# Exploring a minibinder for a putative phosphoglycerate mutase

Let's begin on the surface the binder is to cover. Our target is a putative phosphoglycerate mutase from Micrococcaceae, and this face is built mainly of helices and loops, with nonpolar side chains lying among charged ones.

Here is the target: MKLLMIRHGQTPSNVMGALDTAAPGAPLDETGLLQAAGLVNRLENEEVGSLYASPLIRARMTAEPLATTRKLALNERDGLRELAAGELEMRNDKESLLAYYSVFMRWLTGDLAARLPGGESGSAALRRFTSVIEELEAQDPGAATVVSHGAMLMVWTRAMASNVSLDFIRTAPLSNAGVLALEGSMSKGWVVSSWDGTKLD

And here is our 74-residue starting minibinder: MPERRFTIEFSADEVPPDLLRKVVDEAWDAREEMRVTLDGDDRLTLEFEDEFTRDSLFYAMLSAYLAWLDRRRR

Co-folded model of the target and the binder:
Amino acid sequence: MKLLMIRHGQTPSNVMGALDTAAPGAPLDETGLLQAAGLVNRLENEEVGSLYASPLIRARMTAEPLATTRKLALNERDGLRELAAGELEMRNDKESLLAYYSVFMRWLTGDLAARLPGGESGSAALRRFTSVIEELEAQDPGAATVVSHGAMLMVWTRAMASNVSLDFIRTAPLSNAGVLALEGSMSKGWVVSSWDGTKLD
Amino acid sequence: MPERRFTIEFSADEVPPDLLRKVVDEAWDAREEMRVTLDGDDRLTLEFEDEFTRDSLFYAMLSAYLAWLDRRRR
Repeated sequence: MKLLMIRHGQTPSNVMGALDTAAPGAPLDETGLLQAAGLVNRLENEEVGSLYASPLIRARMTAEPLATTRKLALNERDGLRELAAGELEMRNDKESLLAYYSVFMRWLTGDLAARLPGGESGSAALRRFTSVIEELEAQDPGAATVVSHGAMLMVWTRAMASNVSLDFIRTAPLSNAGVLALEGSMSKGWVVSSWDGTKLD
Repeated sequence: MPERRFTIEFSADEVPPDLLRKVVDEAWDAREEMRVTLDGDDRLTLEFEDEFTRDSLFYAMLSAYLAWLDRRRR
């Protein structure tokens, strides 16, 4: 199948922003709204298929122009939410960011047992996201699109796609409203054909 | 051009949390977008741009960790 995975658009944060991972979250800012509207044209020649989004407001707002223009239902799934900050939710101090990003890195490098206090393990996070991918594949094996969050998309894609190395990820930011294009299935495995506009083999 | 470069020395015997703390401590004080370069076997150079973001912090941490892993694999 073809799977599009989209990081939500920009929200107001040009300072060291809080770890905002729980619903409902911050809404899109004016730039984020333009990014969301711009997806309509950027994806006009893509198979969007069925449309899924994280329940956080910023993800739903990012998906809404596609949903409206393509006359698609927007299917909210809790499994698409960002990596949970646990007890560090809404913190913005140095120690909290170090702890959060240390867990994110451990998951990205394969240490899936790591977790924050009050948070989830990497195995649990991957399972909840994967359950949504399994559902959408069973319902619409041709194409689907999910709108989710930067860290969650990177961890899942690193774990599931055969052509995404850590060295590639180190140099390849996923921008707000950035699009990952994947091909494959849960049974055959996944390959990234495009990472935020950069083609991969 | 920015004169905001500094070097973090590390050992293959260091544990990753200690290395990552060093990176975060330097990046936090600078609070600008960083680029990480490996300058030989035991040195990382962090280059900063005008604006620091949480993404920049993560990429600095990832770069330091990958450099450390490469040293341990020899």

The structures are computed, so every effect on binding is a prediction too, not a measurement. The starting design has no reliable placement on the target. All replacements are in the binder, and we compare each mutant with the running best from which it is made.

## L20F + Y65L

With L20F in helix 1 and Y65L in helix 2, the modelled interaction gets weaker. Neither design settles convincingly onto the target, so contacts cannot tell us why. We keep the starting design.

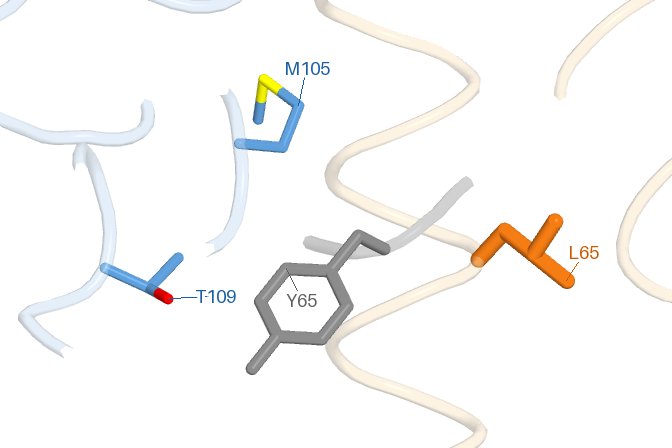
Y65L is shown near target M105 and T109, with the old side chain gray, the new one orange and target residues blue. Here and below, any dashes link polar atoms that lie close in one sampled model; the description keeps to bonds found in a majority of the models.

## L20F + F48E + R73A

Now L20F joins F48E in strand 3 and R73A in helix 2, and the mutant is predicted to bind more tightly. A defined interface appears, with F20 against target M105, plausibly because an aromatic ring suits methionine's flexible, nonpolar chain. E48 and A73 make no consistent contact, though they may help indirectly. All three carry forward.

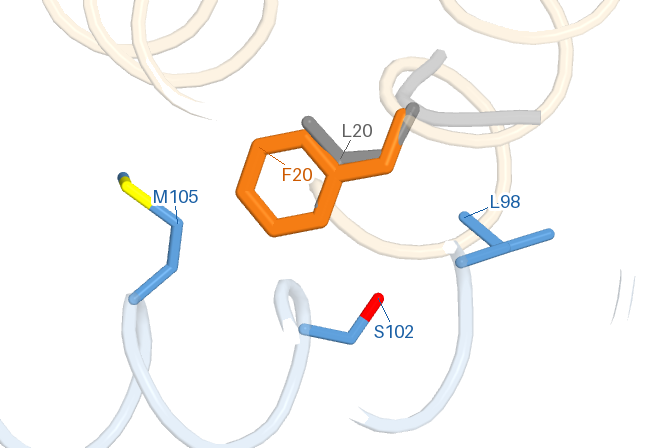
L20F appears beside target L98, S102 and M105.

## L57I + F58Y + L62F

Three helix 2 replacements, L57I + F58Y + L62F, make the modelled interaction much weaker. In the running best, L57 meets target L97 and Y101; F58 meets target Y101, F104, M105 and L108; and L62 meets target M105, I169 and R170. The mutant loses its clear placement, suggesting that this largely nonpolar patch is particular about shape or polarity. We keep none.

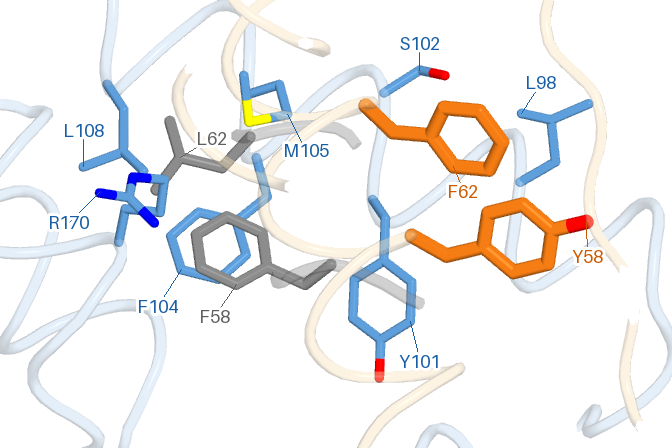
L62F and F58Y are overlaid on the earlier pose near target Y101, F104, M105 and R170.

## E49V + Y59R + S63E

Take E49V in strand 3 with Y59R + S63E in helix 2, and the design is predicted to bind far more weakly. E49 has no regular partner, but Y59 and S63 both touch target R170, and Y59 also reaches target P173. An arginine at 59 might repel R170, though the mutant offers no dependable structure to check. The running best stands.

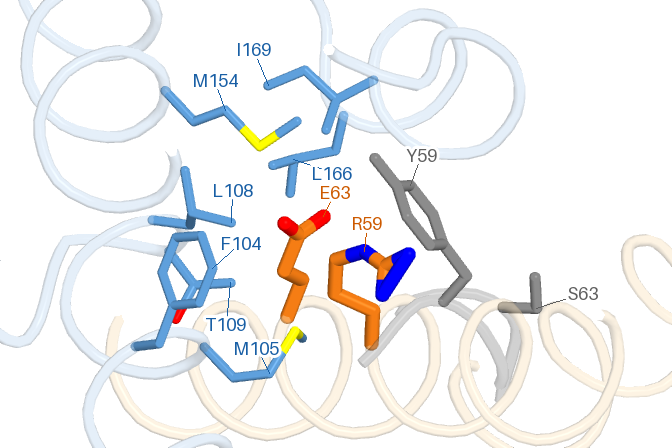
Y59R and S63E are overlaid on the earlier pose near target M154, L166 and I169.

## P17D + D55E

With P17D in helix 1 and D55E in helix 2, the modelled interaction gets stronger. Neither old residue holds a contact, whereas D17 forms a salt bridge with target R106, and E55 with target R7. Glutamate's extra carbon probably supplies the reach. Binder R54 also gains packing against target G17 and L97. We keep both replacements, without dividing the credit.

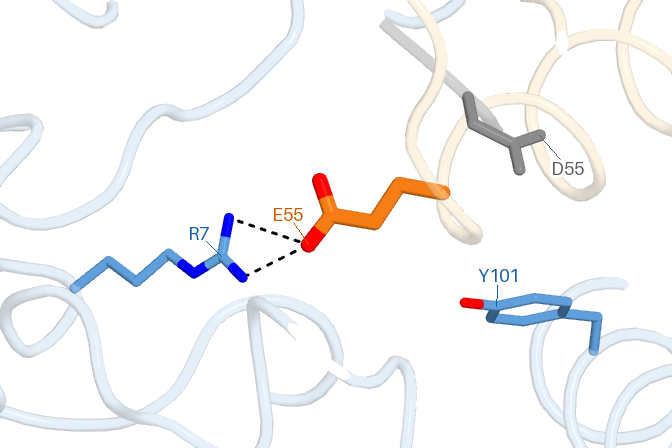
D55E is shown near target R7 and Y101, with the old binder laid onto the new pose.

## E48Q + D70K

E48Q in strand 3 plus D70K in helix 2 leaves the modelled interaction essentially unchanged. Neither original residue engages the target. Q48 stays uninvolved and K70 only grazes target D167, apparently too lightly for their opposite charges to matter. Neither is retained.

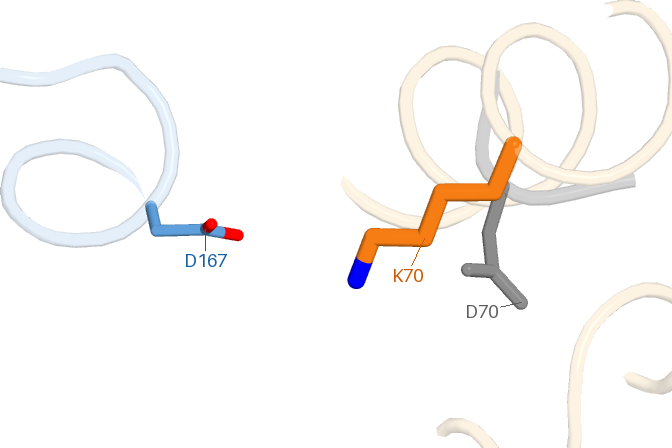
D70K appears beside target D167.

## S11P + K22R + D50G

Combine S11P in a loop, K22R in helix 1 and D50G in strand 3, and the mutant is predicted to bind more tightly. None has a lasting target contact before or after, although binder M61 gains packing against target L98. The effect may be indirect; the contacts leave its cause open. This becomes the running best.

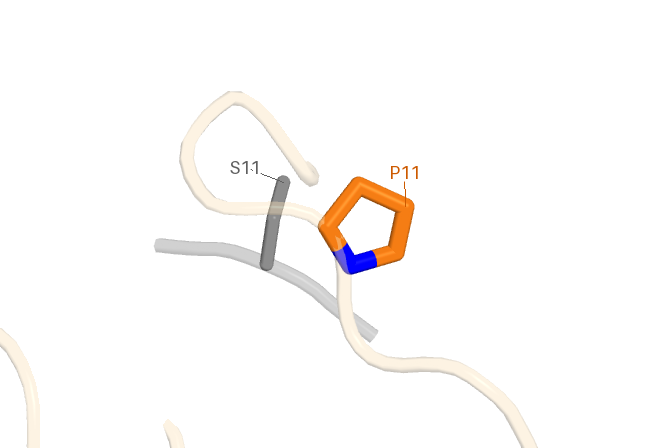
S11P is shown with no target residue close enough to draw.

## F20Y + E55L + L66Q

F20Y in helix 1, with E55L + L66Q in helix 2, weakens the modelled interaction sharply. No trustworthy pose remains. Leucine cannot reproduce E55's salt bridge to target R7, and polarity enters where F20 meets target M105 and L66 meets target L166, D167 and R170. Any of these could be costly, and we drop all three.

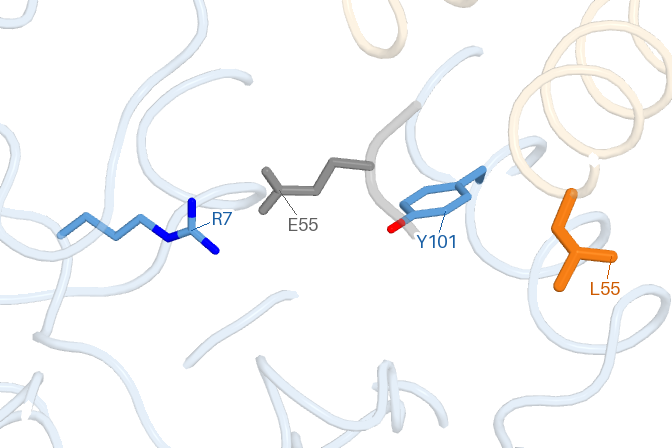
E55L is overlaid on the earlier pose beside target R7 and Y101.

## R54E + L62I + L66Y

The helix 2 mutant R54E + L62I + L66Y is predicted to bind more weakly. Despite its like charge near target R7, R54 packs against target G17, L97 and Y101 and hydrogen-bonds to Y101 and the A18 backbone. E54 instead pairs with R7 and hydrogen-bonds to target N14, with a backbone hydrogen bond to Y101.

I62 keeps leucine's partners, but Y66 loses target L166, and binder Y59 loses target P173. Perhaps the lost packing outweighs the better charge match. We stay with the running best.

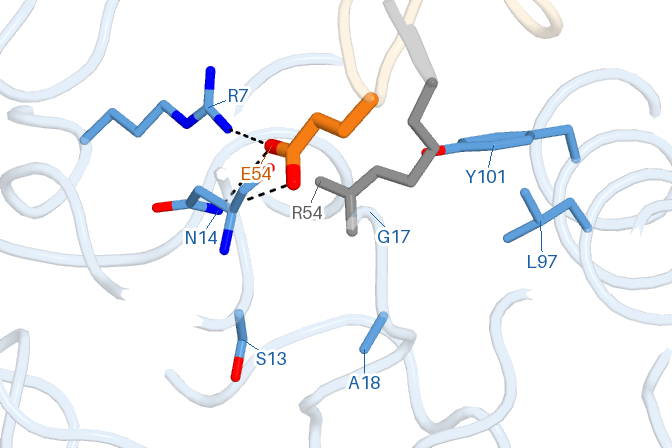
R54E is shown among target R7, N14, G17, A18, L97 and Y101.

## R54V + L57R + M61I

After R54V + L57R + M61I, again in helix 2, the modelled interaction gets far weaker. The binder's placement becomes uncertain. Valine cannot make R54's side-chain hydrogen bonds, arginine brings charge where L57 meets target L97 and Y101, and branched isoleucine may fit target L98, Y101 and S102 less well than M61. Nothing carries forward.

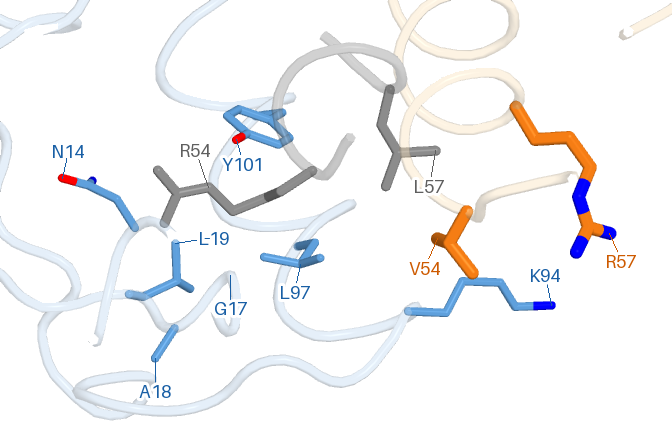
R54V and L57R are overlaid on the earlier pose near target G17, A18, L97 and Y101.

## V24Y + W28Q + R54N

Put V24Y + W28Q in helix 1 and R54N in helix 2, and the design is predicted to bind much more weakly. Y24 retains valine's contacts with target K94 and L98, but Q28 loses tryptophan's packing against target K94 and L97, and N54 merely brushes target G17 and Y101. Binder L57 also loses both partners. New contacts elsewhere, to target S102 and M154, apparently cannot compensate, so we set this mutant aside.

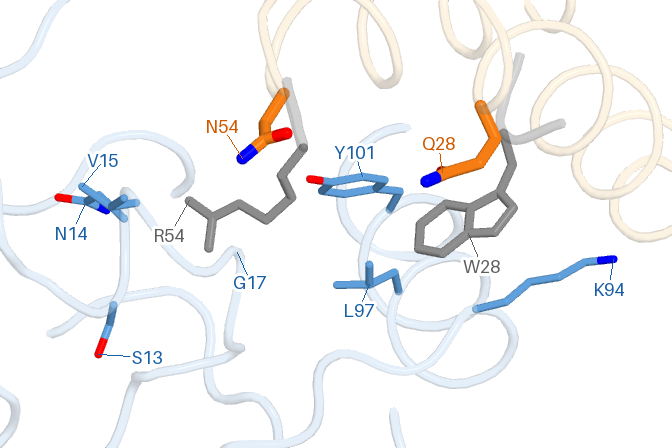
R54N and W28Q appear near target G17, K94, L97 and Y101.

## D17H + Y59S + Y65L

With D17H in helix 1 and Y59S + Y65L in helix 2, the modelled interaction gets much weaker. H17 trades the salt bridge with target R106 for packing against target L98. Little S59 loses target P173 and scarcely reaches R170. L65 keeps target M105 and T109, but both it and binder L62 lose target L166, while F20 gains target S102. The missing charge pair and the lost ring at 59 are plausible causes. Our running best is unchanged.

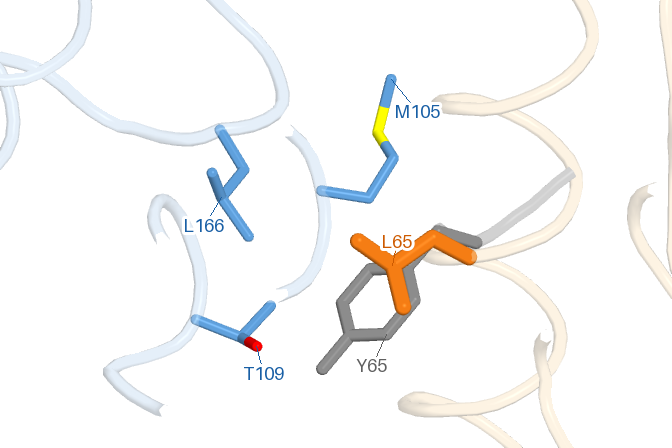
Y65L is shown beside target M105, T109 and L166.

## F58W + Y65V + L66H

F58W + Y65V + L66H, all in helix 2, gives a design predicted to bind far more weakly. It has no well-defined pose. Tryptophan may crowd F58's site around target F104 and M105, valine may fall short of Y65's partners, and histidine may suit target L166 less well than leucine does. We retain none.

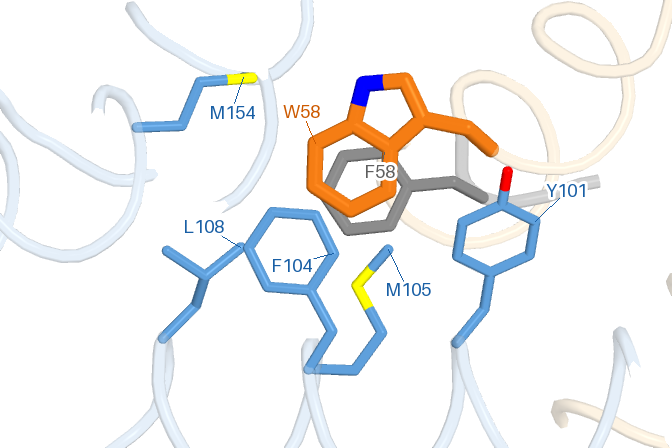
F58W sits among target Y101, F104, M105, L108 and M154.

## R21Y + R54F + Y59W

R21Y in helix 1 and R54F + Y59W in helix 2 greatly weaken the modelled interaction. The mutant cannot be placed reliably. Tyrosine lacks the charge for R21's salt bridge to target E95, phenylalanine lacks R54's hydrogen-bonding groups, and tryptophan may be too bulky for Y59's place against target R170 and P173. The running best stays.

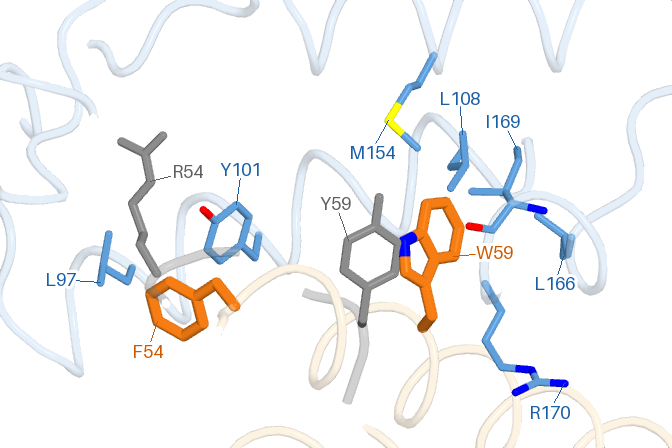
R54F and Y59W are overlaid on the earlier pose near target L97, Y101, M154 and R170.

## E33A + Y65L + R72Q

Pair E33A in strand 2 with Y65L + R72Q in helix 2, and the modelled interaction gets stronger. Positions 33 and 72 have no persistent contacts in either design, and L65 keeps target M105 and T109 while losing L166. These contacts do not explain the gain. Notice that Y65L also appears in two rejected mutants, so its companions matter. We adopt all three.

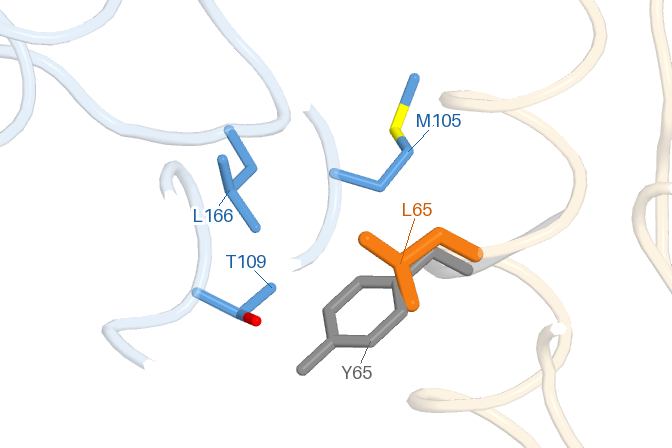
Y65L appears with target M105, T109 and L166.

## E49D + E55W + L65W

With E49D in strand 3 and E55W + L65W in helix 2, the mutant is predicted to bind much more weakly. Position 49 remains uninvolved. W55 lies against target R7, F104, G150 and M154, and W65 adds a hydrogen bond to target T109. But the R7 salt bridge disappears, and binder R54 loses its packing against target L97 and its hydrogen bond to Y101. Extra bulk seems a poor substitute, and we keep the running best.

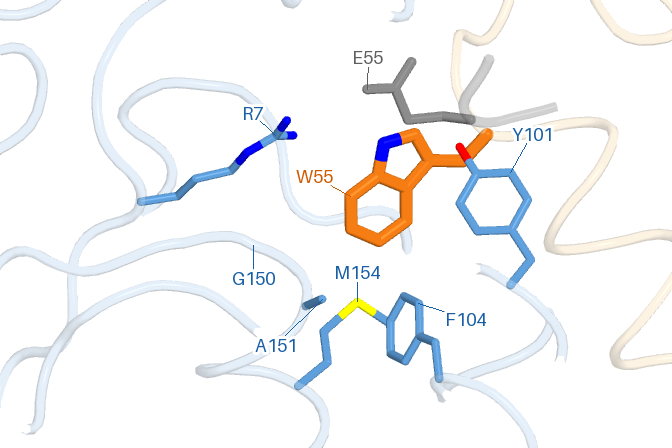
E55W is shown near target R7, F104, G150 and M154.

## The overall best

The best design carries S11P + P17D + L20F + K22R + E33A + F48E + D50G + D55E + Y65L + R72Q + R73A. It has a confidently modelled interface and is predicted to bind far more tightly than the start.

Its sequence is: MPERRFTIEFPADEVPDDLFRRVVDEAWDAREAMRVTLDGDDRLTLEEEGEFTRESLFYAMLSALLAWLDRQAR

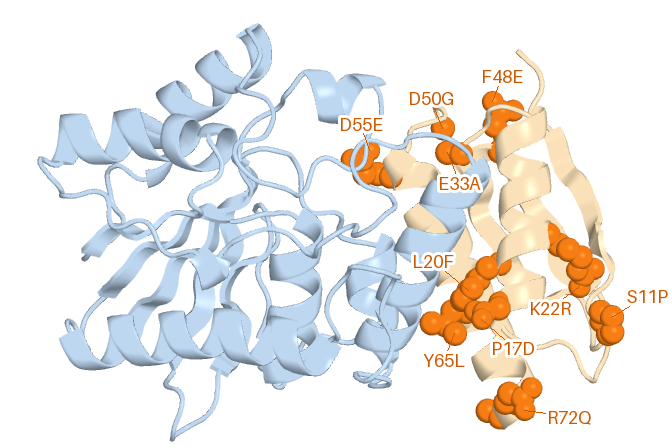
The whole final complex shows the target in pale blue, the binder in pale orange and side chains differing from the start as orange spheres.

## What this target wants

The predictions favor a nonpolar face on binder helix 2. L57, F58, M61, L62 and L65 cover the target helix running through L97, Y101, M105 and T109, while Y59, L62 and L66 lie around target R170. Helix 1 extends the packing with F20, V24 and W28.

Around that core, they favor complementary charges: binder D17 and E55 for target R106 and R7, and binder R21 and D25 for target E95 and K94. At binder position 54 they favor arginine, which both packs and hydrogen-bonds.

Because replacements always come in groups, rules for single positions remain inferences. Still, the predictions argue against removing those salt bridges, replacing R54, or bringing charge and extra bulk into the nonpolar core.